The target is a DUF1971 domain-containing protein from Endozoicomonas.

Target sequence: MNTLPEHVSAYKKTKLFTSECCPAAFIKEHSTAEGVWGVLHITKGGLVFCDDETGEDTSLTEGEQAVIAPAMRHHLKLEGYAEFFVEFYR

Starting nanobody, numbered sequentially along the chain: EVQLVESGGGLVQPGGSLRLSCVGSGRNFSRYLVGWYRQAPGQEPEFLARILTSGVEIYADSVKGRFTISRDLAKSTVYLQMDYLKPEDTAVYYCNAFSLVRGTRAWGQGTQVTVSS

Backbone model:
């Protein structure tokens, strides 16, 4: 699992998404902008965070999170109902 | 490394309120994600609430509208205000701190909350 560098701070977050109402981009492989870190936060239910660079999958449930490094290719598998958002750091 | 000490638990009647405190020791407490979990005997731990370094608050549906997380960074303290308590809220309540920089967690020893008439 990735960790944040010490020098970045949160500056933006997405709205709350659900497994029923989220952009298709979260389900398909994608990456963050140059120099931008993300932290995925699960607020209800669960999902699988898939690291497309290593092939590692991590099950995340309510109250858990994952760090998304700049340019990291990743996607989500929605196994059931989930609520989540992303907080961005630079 | 941060150390956490919970307090404020006790016996309360249904419908009552309690405020739990989690005092963190160690540098950079403000850079931790700090949250609350509870565990009743024979059950798995349940996530309740978390406050992010940005101040964003996250709540489990089971406690939304009844529990409120807050923090006082000057005192290195995170609070859980629990209102309208029910017998099913009876559990040991744990504070948890997570560092996004180090990828590590710290837990307190827990504080017992008992809701009974």
């Amino acid at each position: 699992m990735n960790t944040l560098p010490e020098h970045v701070s949160a500056y933006k977050k997405t709205k709350l998404f659900t497994s029923e109402c989220c952009p298709a981009a979260f389900i398909k492989e994608h990456s963050t902008a140059e120099g931008v870190w993300g932290v995925l936060h699960i607020t209800k239910g669960g999902l699988v965070f898939c690291d497309d660079e290593t092939g590692e999958d991590t099950s995340l449930t309510e109250g858990e999170q994952a760090v998304i490094a700049p340019a990291m290719r990743h996607h989500l598998k929605l196994e059931g109902y989930a609520e989540f958002f992303v907080e961005f750091y630079r | 490394e941060v150390q956490l000490v919970e307090s404020g638990g006790g016996l309360v009647q249904p419908g009552g309120s309690l405020r739990l405190s989690c005092v963190g020791s160690g540098r950079n407490f403000s850079r931790y994600l700090v949250g609350w979990y509870r565990q009743a005997p024979g059950q798995e731990p349940e996530f309740l609430a978390r406050i992010l370094t940005s101040g964003v608050e996250i709540y489990a549906d089971s406690v939304k509208g009844r529990f409120t997380i807050s923090r006082d960074l000057a005192k290195s303290t995170v609070y859980l205000q629990m209102d309208y308590l029910k017998p099913e809220d009876t559990a040991v309540y744990y504070c948890n701190a997570f560092s996004l920089v180090r990828g590590t967690r710290a837990w307190g020893q827990g504080t017992q909350v008992t809701v009974s008439s």

All structures and binding effects here were predicted by computer, not measured.

The first candidate carried I58T, in the nanobody's CDR2, where isoleucine lay against the target's His41, Thr43 and Phe85. Predicted affinity was greatly diminished versus the parent, the starting design, and no reliable pose emerged. The smaller, polar threonine probably could not cover this patch of strand surface.

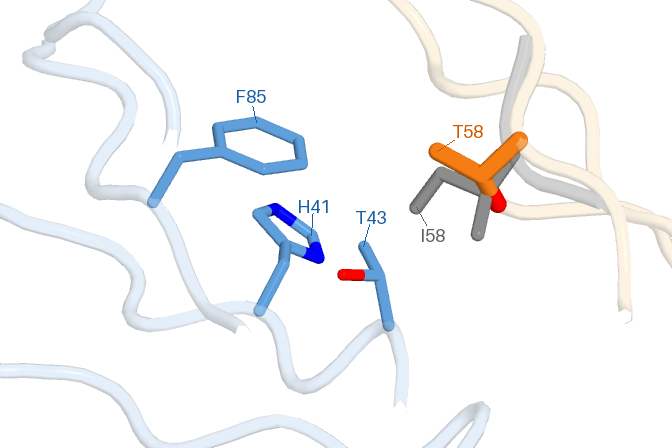
I58T beside the target's His41, Thr43 and Phe85, with the old side chain gray, the new one orange and target residues blue. Only one of the repeated predictions is pictured each time, with dashes for its possible hydrogen bonds; the description keeps to bonds found in a majority of the models.

R31Y+L33T+L52Q altered CDR1 and CDR2. Arg31 had hydrogen-bonded to the backbone of target Glu6, Leu33 had touched target Gln65, and Leu52 had rested on target His41 and Phe85. Relative to the parent, this was predicted to be a far poorer binder, with no dependable placement. Putting polar glutamine against two rings was one plausible cause.

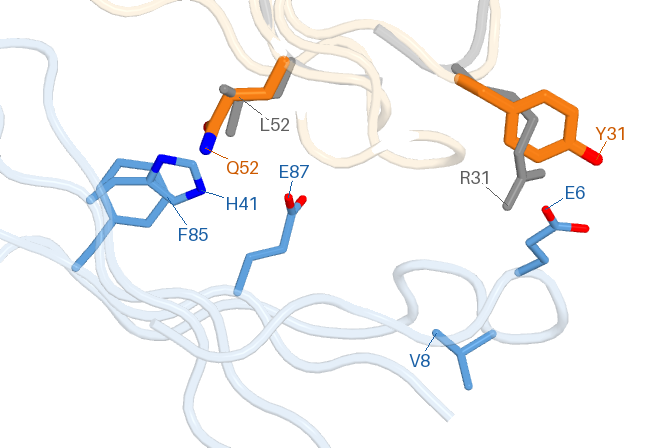
L52Q and R31Y, overlaid on the parent's pose, near target Glu6, His41 and Phe85.

L52N+R105P replaced the same leucine along with a CDR3 arginine that grazed target Gln65. Modelled binding worsened sharply, and the complex could not be placed with confidence. Asparagine may have offered too little nonpolar surface, though proline could also have distorted the loop.

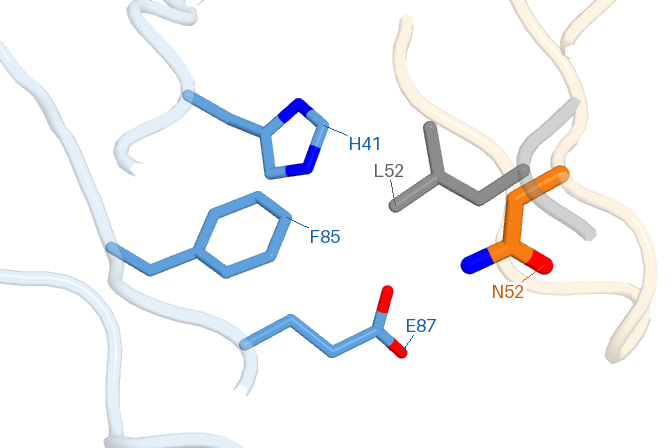
L52N, overlaid on the parent's pose, near target His41, Phe85 and Glu87.

V56I+R105N paired a change at Arg105 with one at CDR2's Val56, which leaned on target Lys13. The computed result was tighter binding, and this candidate became the parent. Ile56 kept Lys13 and also reached target Phe85, while Asn105 made no lasting contact. The extra methyl group may have improved the fit, but the two changes were not separated.

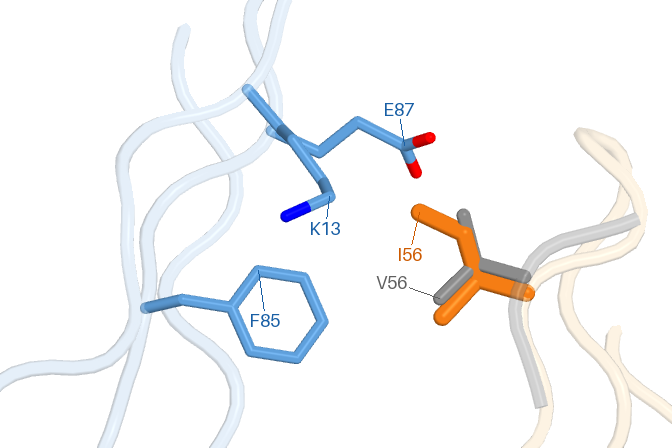
V56I with target Lys13, Phe85 and Glu87.

L33R+L52I+I56H replaced the side chains meeting target Gln65, His41, Phe85 and Lys13. Predicted affinity fell far below the parent's, leaving no trustworthy pose. Two nonpolar residues had become charged or polar and a third had changed its branching, so no single cause could be assigned.

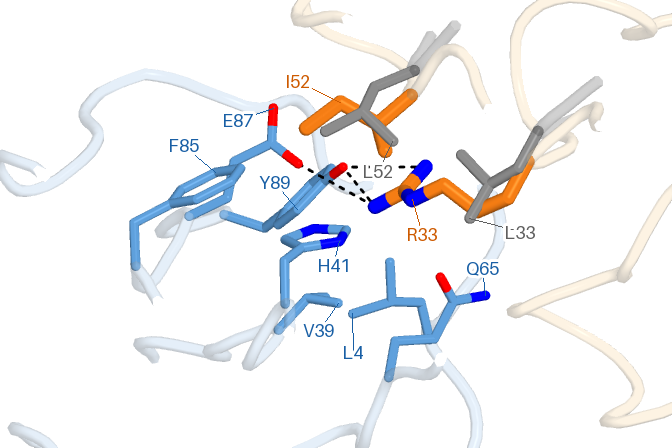
L33R and L52I near target Val39, His41, Gln65 and Phe85.

I56N+R102Y changed the isoleucine on target Lys13 and Phe85, and a CDR3 arginine that brushed target Thr3. The pair made the nanobody a much poorer predicted binder than the parent. Asn56 only skimmed target Lys13 and Glu87, and the binder's Val101 left target Leu4. New hydrogen bonds, from Tyr102 to target Glu6 and Thr53 to target Tyr89, apparently did not repay the lost nonpolar contact.

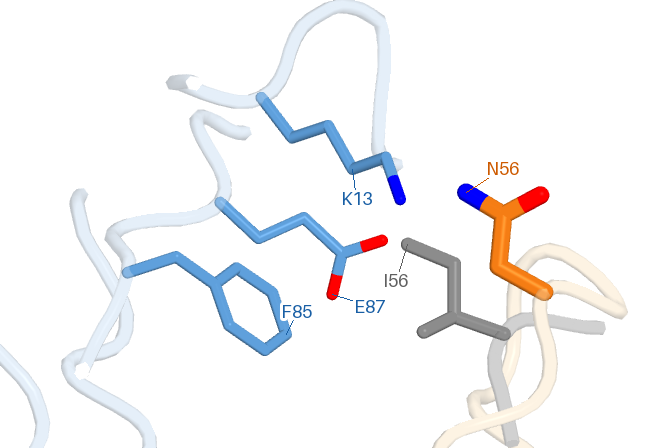
I56N with target Lys13, Phe85 and Glu87.

S30E+R31G+N105K involved peripheral positions: Ser30 and Asn105 had no steady partner, and Arg31 by now only grazed target Glu6. Modelled binding improved, and all three changes passed into the new parent. None of the new residues touched the target consistently, so the contacts did not explain the gain.

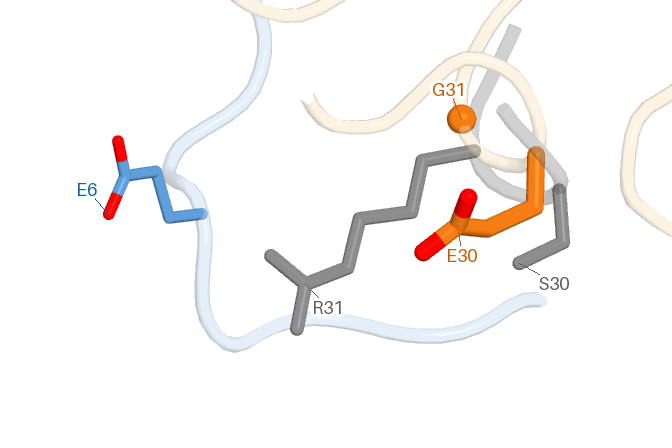
R31G and S30E near target Glu6.

L33I+G103R changed the leucine on target Gln65 and a CDR3 glycine lightly touching target Thr3. Much weaker binding was computed. Ile33 made only slight contact, with target His41. Arg103 lay against target Met1 and Thr3, and the binder's Arg50 settled against target Gly63, but Val101 lost its backbone hydrogen bond to target Thr3. Branching at 33 or bulk at 103 may have disturbed the fit.

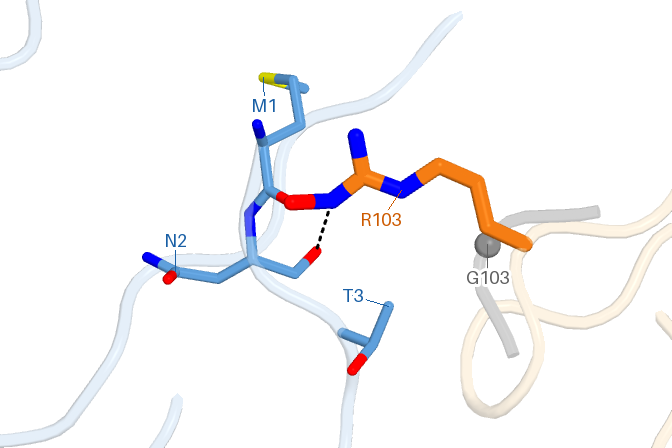
G103R with target Met1, Asn2 and Thr3.

F98V shrank a CDR3 side chain that had rested on target Gln65. Predicted affinity improved over the parent, and the change was kept. Val98 scarcely reached Gln65, but the binder's Leu100 gained contact with target Gln65 and Val67, and Lys105 formed a salt bridge with target Glu64. Removing the ring probably let the loop seat better, even though Val101 gave up its hydrogen bond to target Thr3.

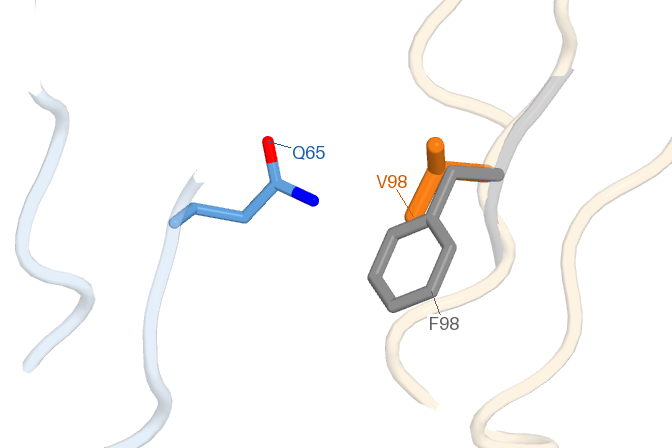
F98V beside target Gln65.

L100F changed the CDR3 leucine that sat among target Leu4, Val39, Gln65 and Val67 and shared a backbone hydrogen bond with Leu4. Relative to the parent, it gave a far poorer predicted binder with no reliable pose. Phenylalanine is also hydrophobic, so the likely problem was shape: a broad, rigid ring in a space suited to leucine.

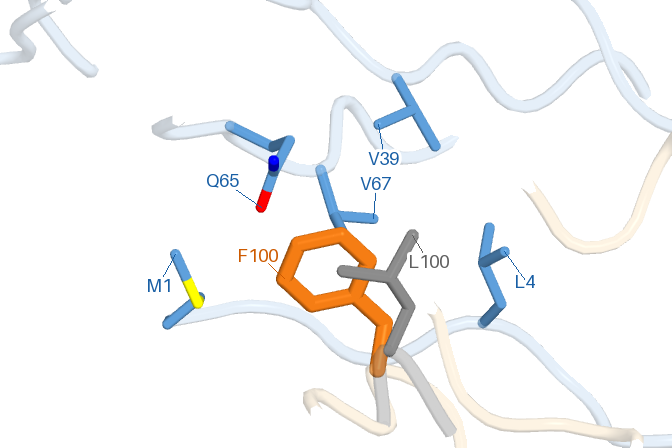
L100F among target Leu4, Val39, Gln65 and Val67.

L33F+L52A+R102M replaced Leu33 on target Gln65, Leu52 on target His41 and Phe85, and Arg102 near target Thr3. Modelled binding worsened greatly. Phe33 spread across target Val39, His41 and Gln65, Ile56 picked up target Phe85 and Glu87, and Met102 stayed marginal. Ala52, however, hardly reached His41, and Lys105 lost its salt bridge. The gap left at 52 was a likely cause.

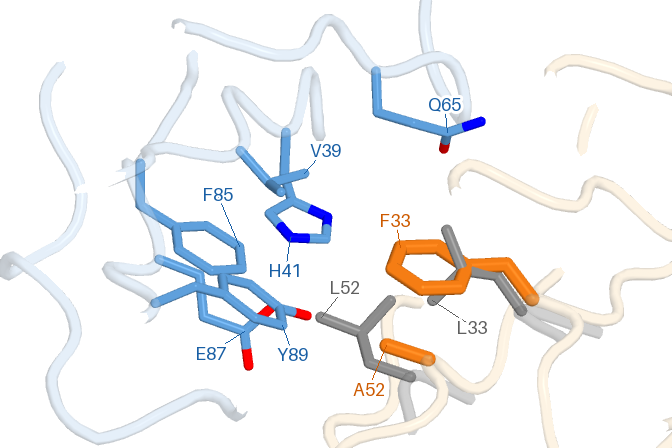
L33F and L52A with target Val39, His41, Gln65 and Phe85.

L33T, alone this time, replaced the leucine against target Gln65. Computed binding was essentially unaltered, and the parent stayed. Thr33 only brushed Gln65, Ile56 gained target Phe85, and the Lys105 salt bridge disappeared. Neither the Leu33 contact nor that bridge seemed essential.

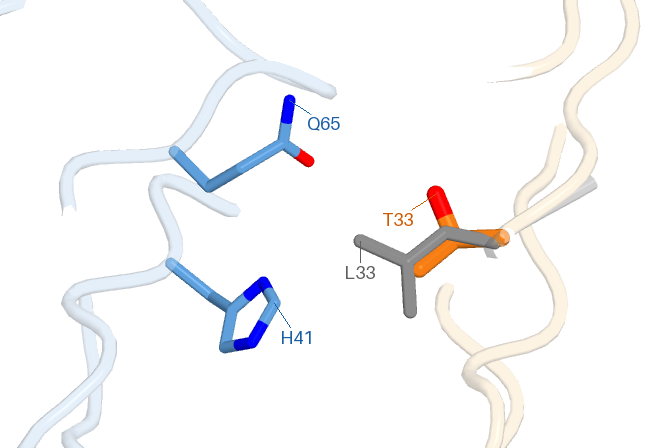
L33T near target His41 and Gln65.

L52Y+I56L+L100F changed the residues on target His41 and Phe85, on target Lys13, and in the site around target Leu4. Predicted affinity dropped far below the parent's, and the pose was uncertain. L100F had done as much alone, so little could be learned about the other two changes.

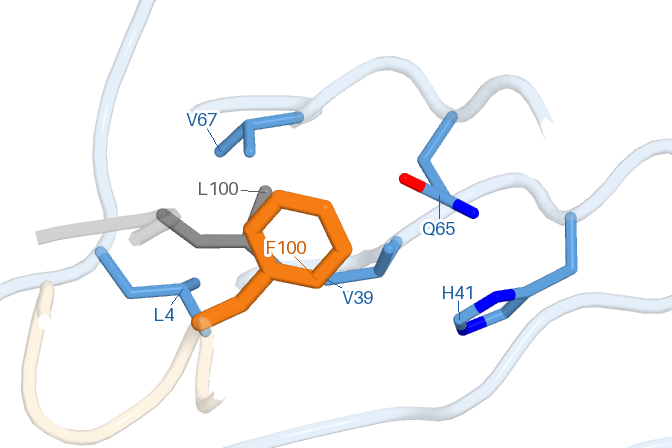
L100F with target Leu4, Val39, His41, Gln65 and Val67.

I56G+L100Y+V101W replaced Ile56 on target Lys13, Leu100 beside target Leu4 and Val39, and Val101 on target Glu6. The nanobody became a much poorer predicted binder than the parent, without a credible pose. Tyrosine probably crowded the site as phenylalanine seemed to, though glycine and tryptophan could have contributed.

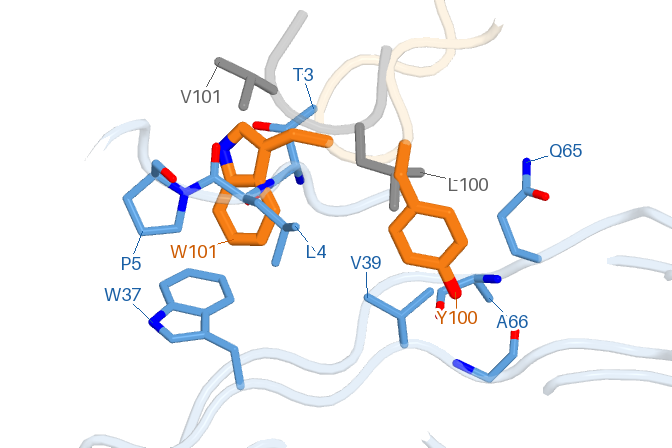
L100Y and V101W, overlaid on the parent's pose, near target Leu4, Pro5, Val39 and Gln65.

L52Q was tried by itself, replacing the leucine on target His41 and Phe85. Modelled binding worsened severely, and no convincing arrangement was found. Glutamine is close to leucine in size, which suggested that this spot needed a nonpolar side chain. This change alone could have accounted for the earlier result with R31Y+L33T+L52Q.

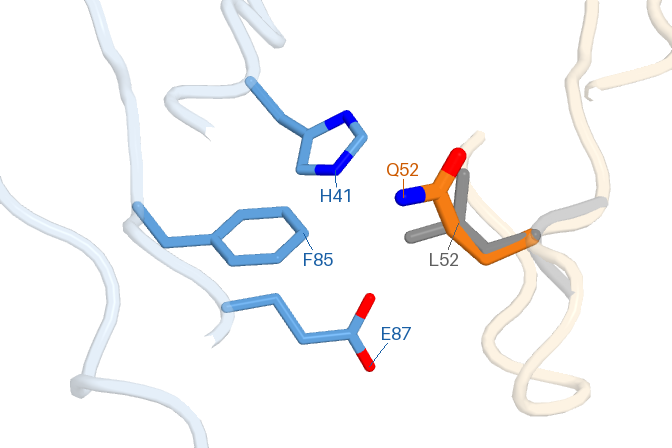
L52Q, overlaid on the parent's pose, near target His41, Phe85 and Glu87.

L33F+G103S revisited the leucine on target Gln65 and the glycine near target Thr3. Computed binding was about the same, and the parent was retained. Phe33 met target His41 and Gln65, and Ser103 just grazed Thr3, while Leu52 lost target Phe85 and Lys105 its salt bridge. Gains and losses may have balanced. This tolerance of Phe33 pointed further toward Ala52 in L33F+L52A+R102M.

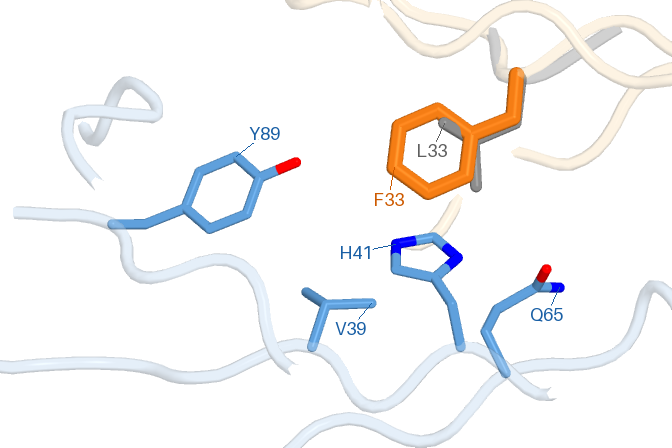
L33F with target Val39, His41, Gln65 and Tyr89.

R50Y replaced a CDR2 arginine that hydrogen-bonded to the backbone of target Gly63. Predicted affinity was greatly diminished versus the parent. Tyr50 hydrogen-bonded to target His41 and lay against it and Gly63, but the binder's Leu52 and Ile58 both lost His41, and Leu100 lost target Gln65. The ring seemed to win its contacts by displacing its neighbours.

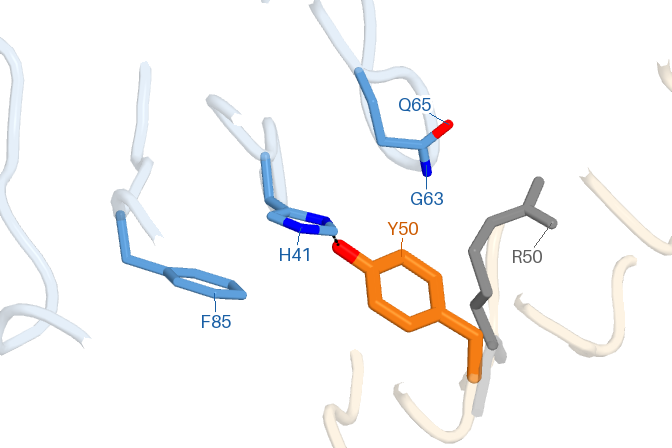
R50Y with target His41, Gly63, Gln65 and Phe85.

The best design overall was the F98V candidate, differing from the start by S30E+R31G+V56I+F98V+R105K. It was predicted to bind far better than the starting nanobody, with a confidently modelled interface.

Final sequence: EVQLVESGGGLVQPGGSLRLSCVGSGRNFEGYLVGWYRQAPGQEPEFLARILTSGIEIYADSVKGRFTISRDLAKSTVYLQMDYLKPEDTAVYYCNAVSLVRGTKAWGQGTQVTVSS

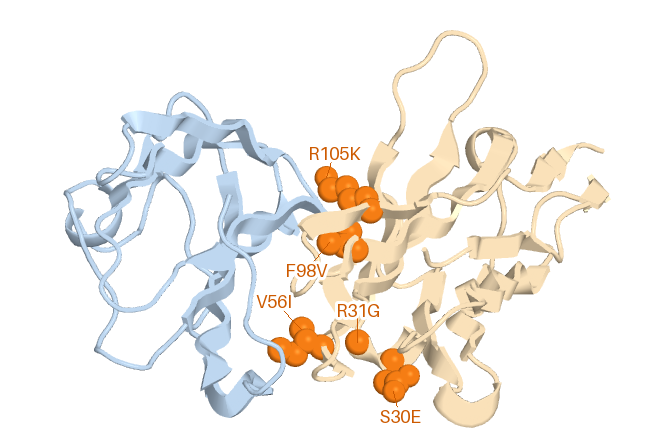
The final complex, with the target pale blue, the binder pale orange and side chains that differ from the start as orange spheres.

The predictions favored a binder with well-fitted aliphatic side chains at two sites. In CDR2, Leu52 and Ile58 covered the target's His41 and Phe85, with Ile56 alongside on target Lys13. In CDR3, Leu100 filled the space among target Leu4, Val39, Gln65 and Val67, apparently helped by a small valine at 98.

Around these sites, the favored design kept Arg50 hydrogen-bonded to the backbone of target Gly63. It also kept Ser54 on target Glu87, framework Phe47 on target Glu62 and Gly63, and framework Asp61 paired with target Lys44, although these three were never varied. Binder position 33 accepted threonine, or phenylalanine together with Ser103, and the Lys105 salt bridge appeared dispensable.

The predictions argued against polar residues at binder positions 52 and 58 and against aromatic rings at 50 and 100. Less directly, they disfavored shrinking 52 or putting glycine or polar residues at 56. New contacts did not improve predicted binding when they came at the expense of the two nonpolar sites.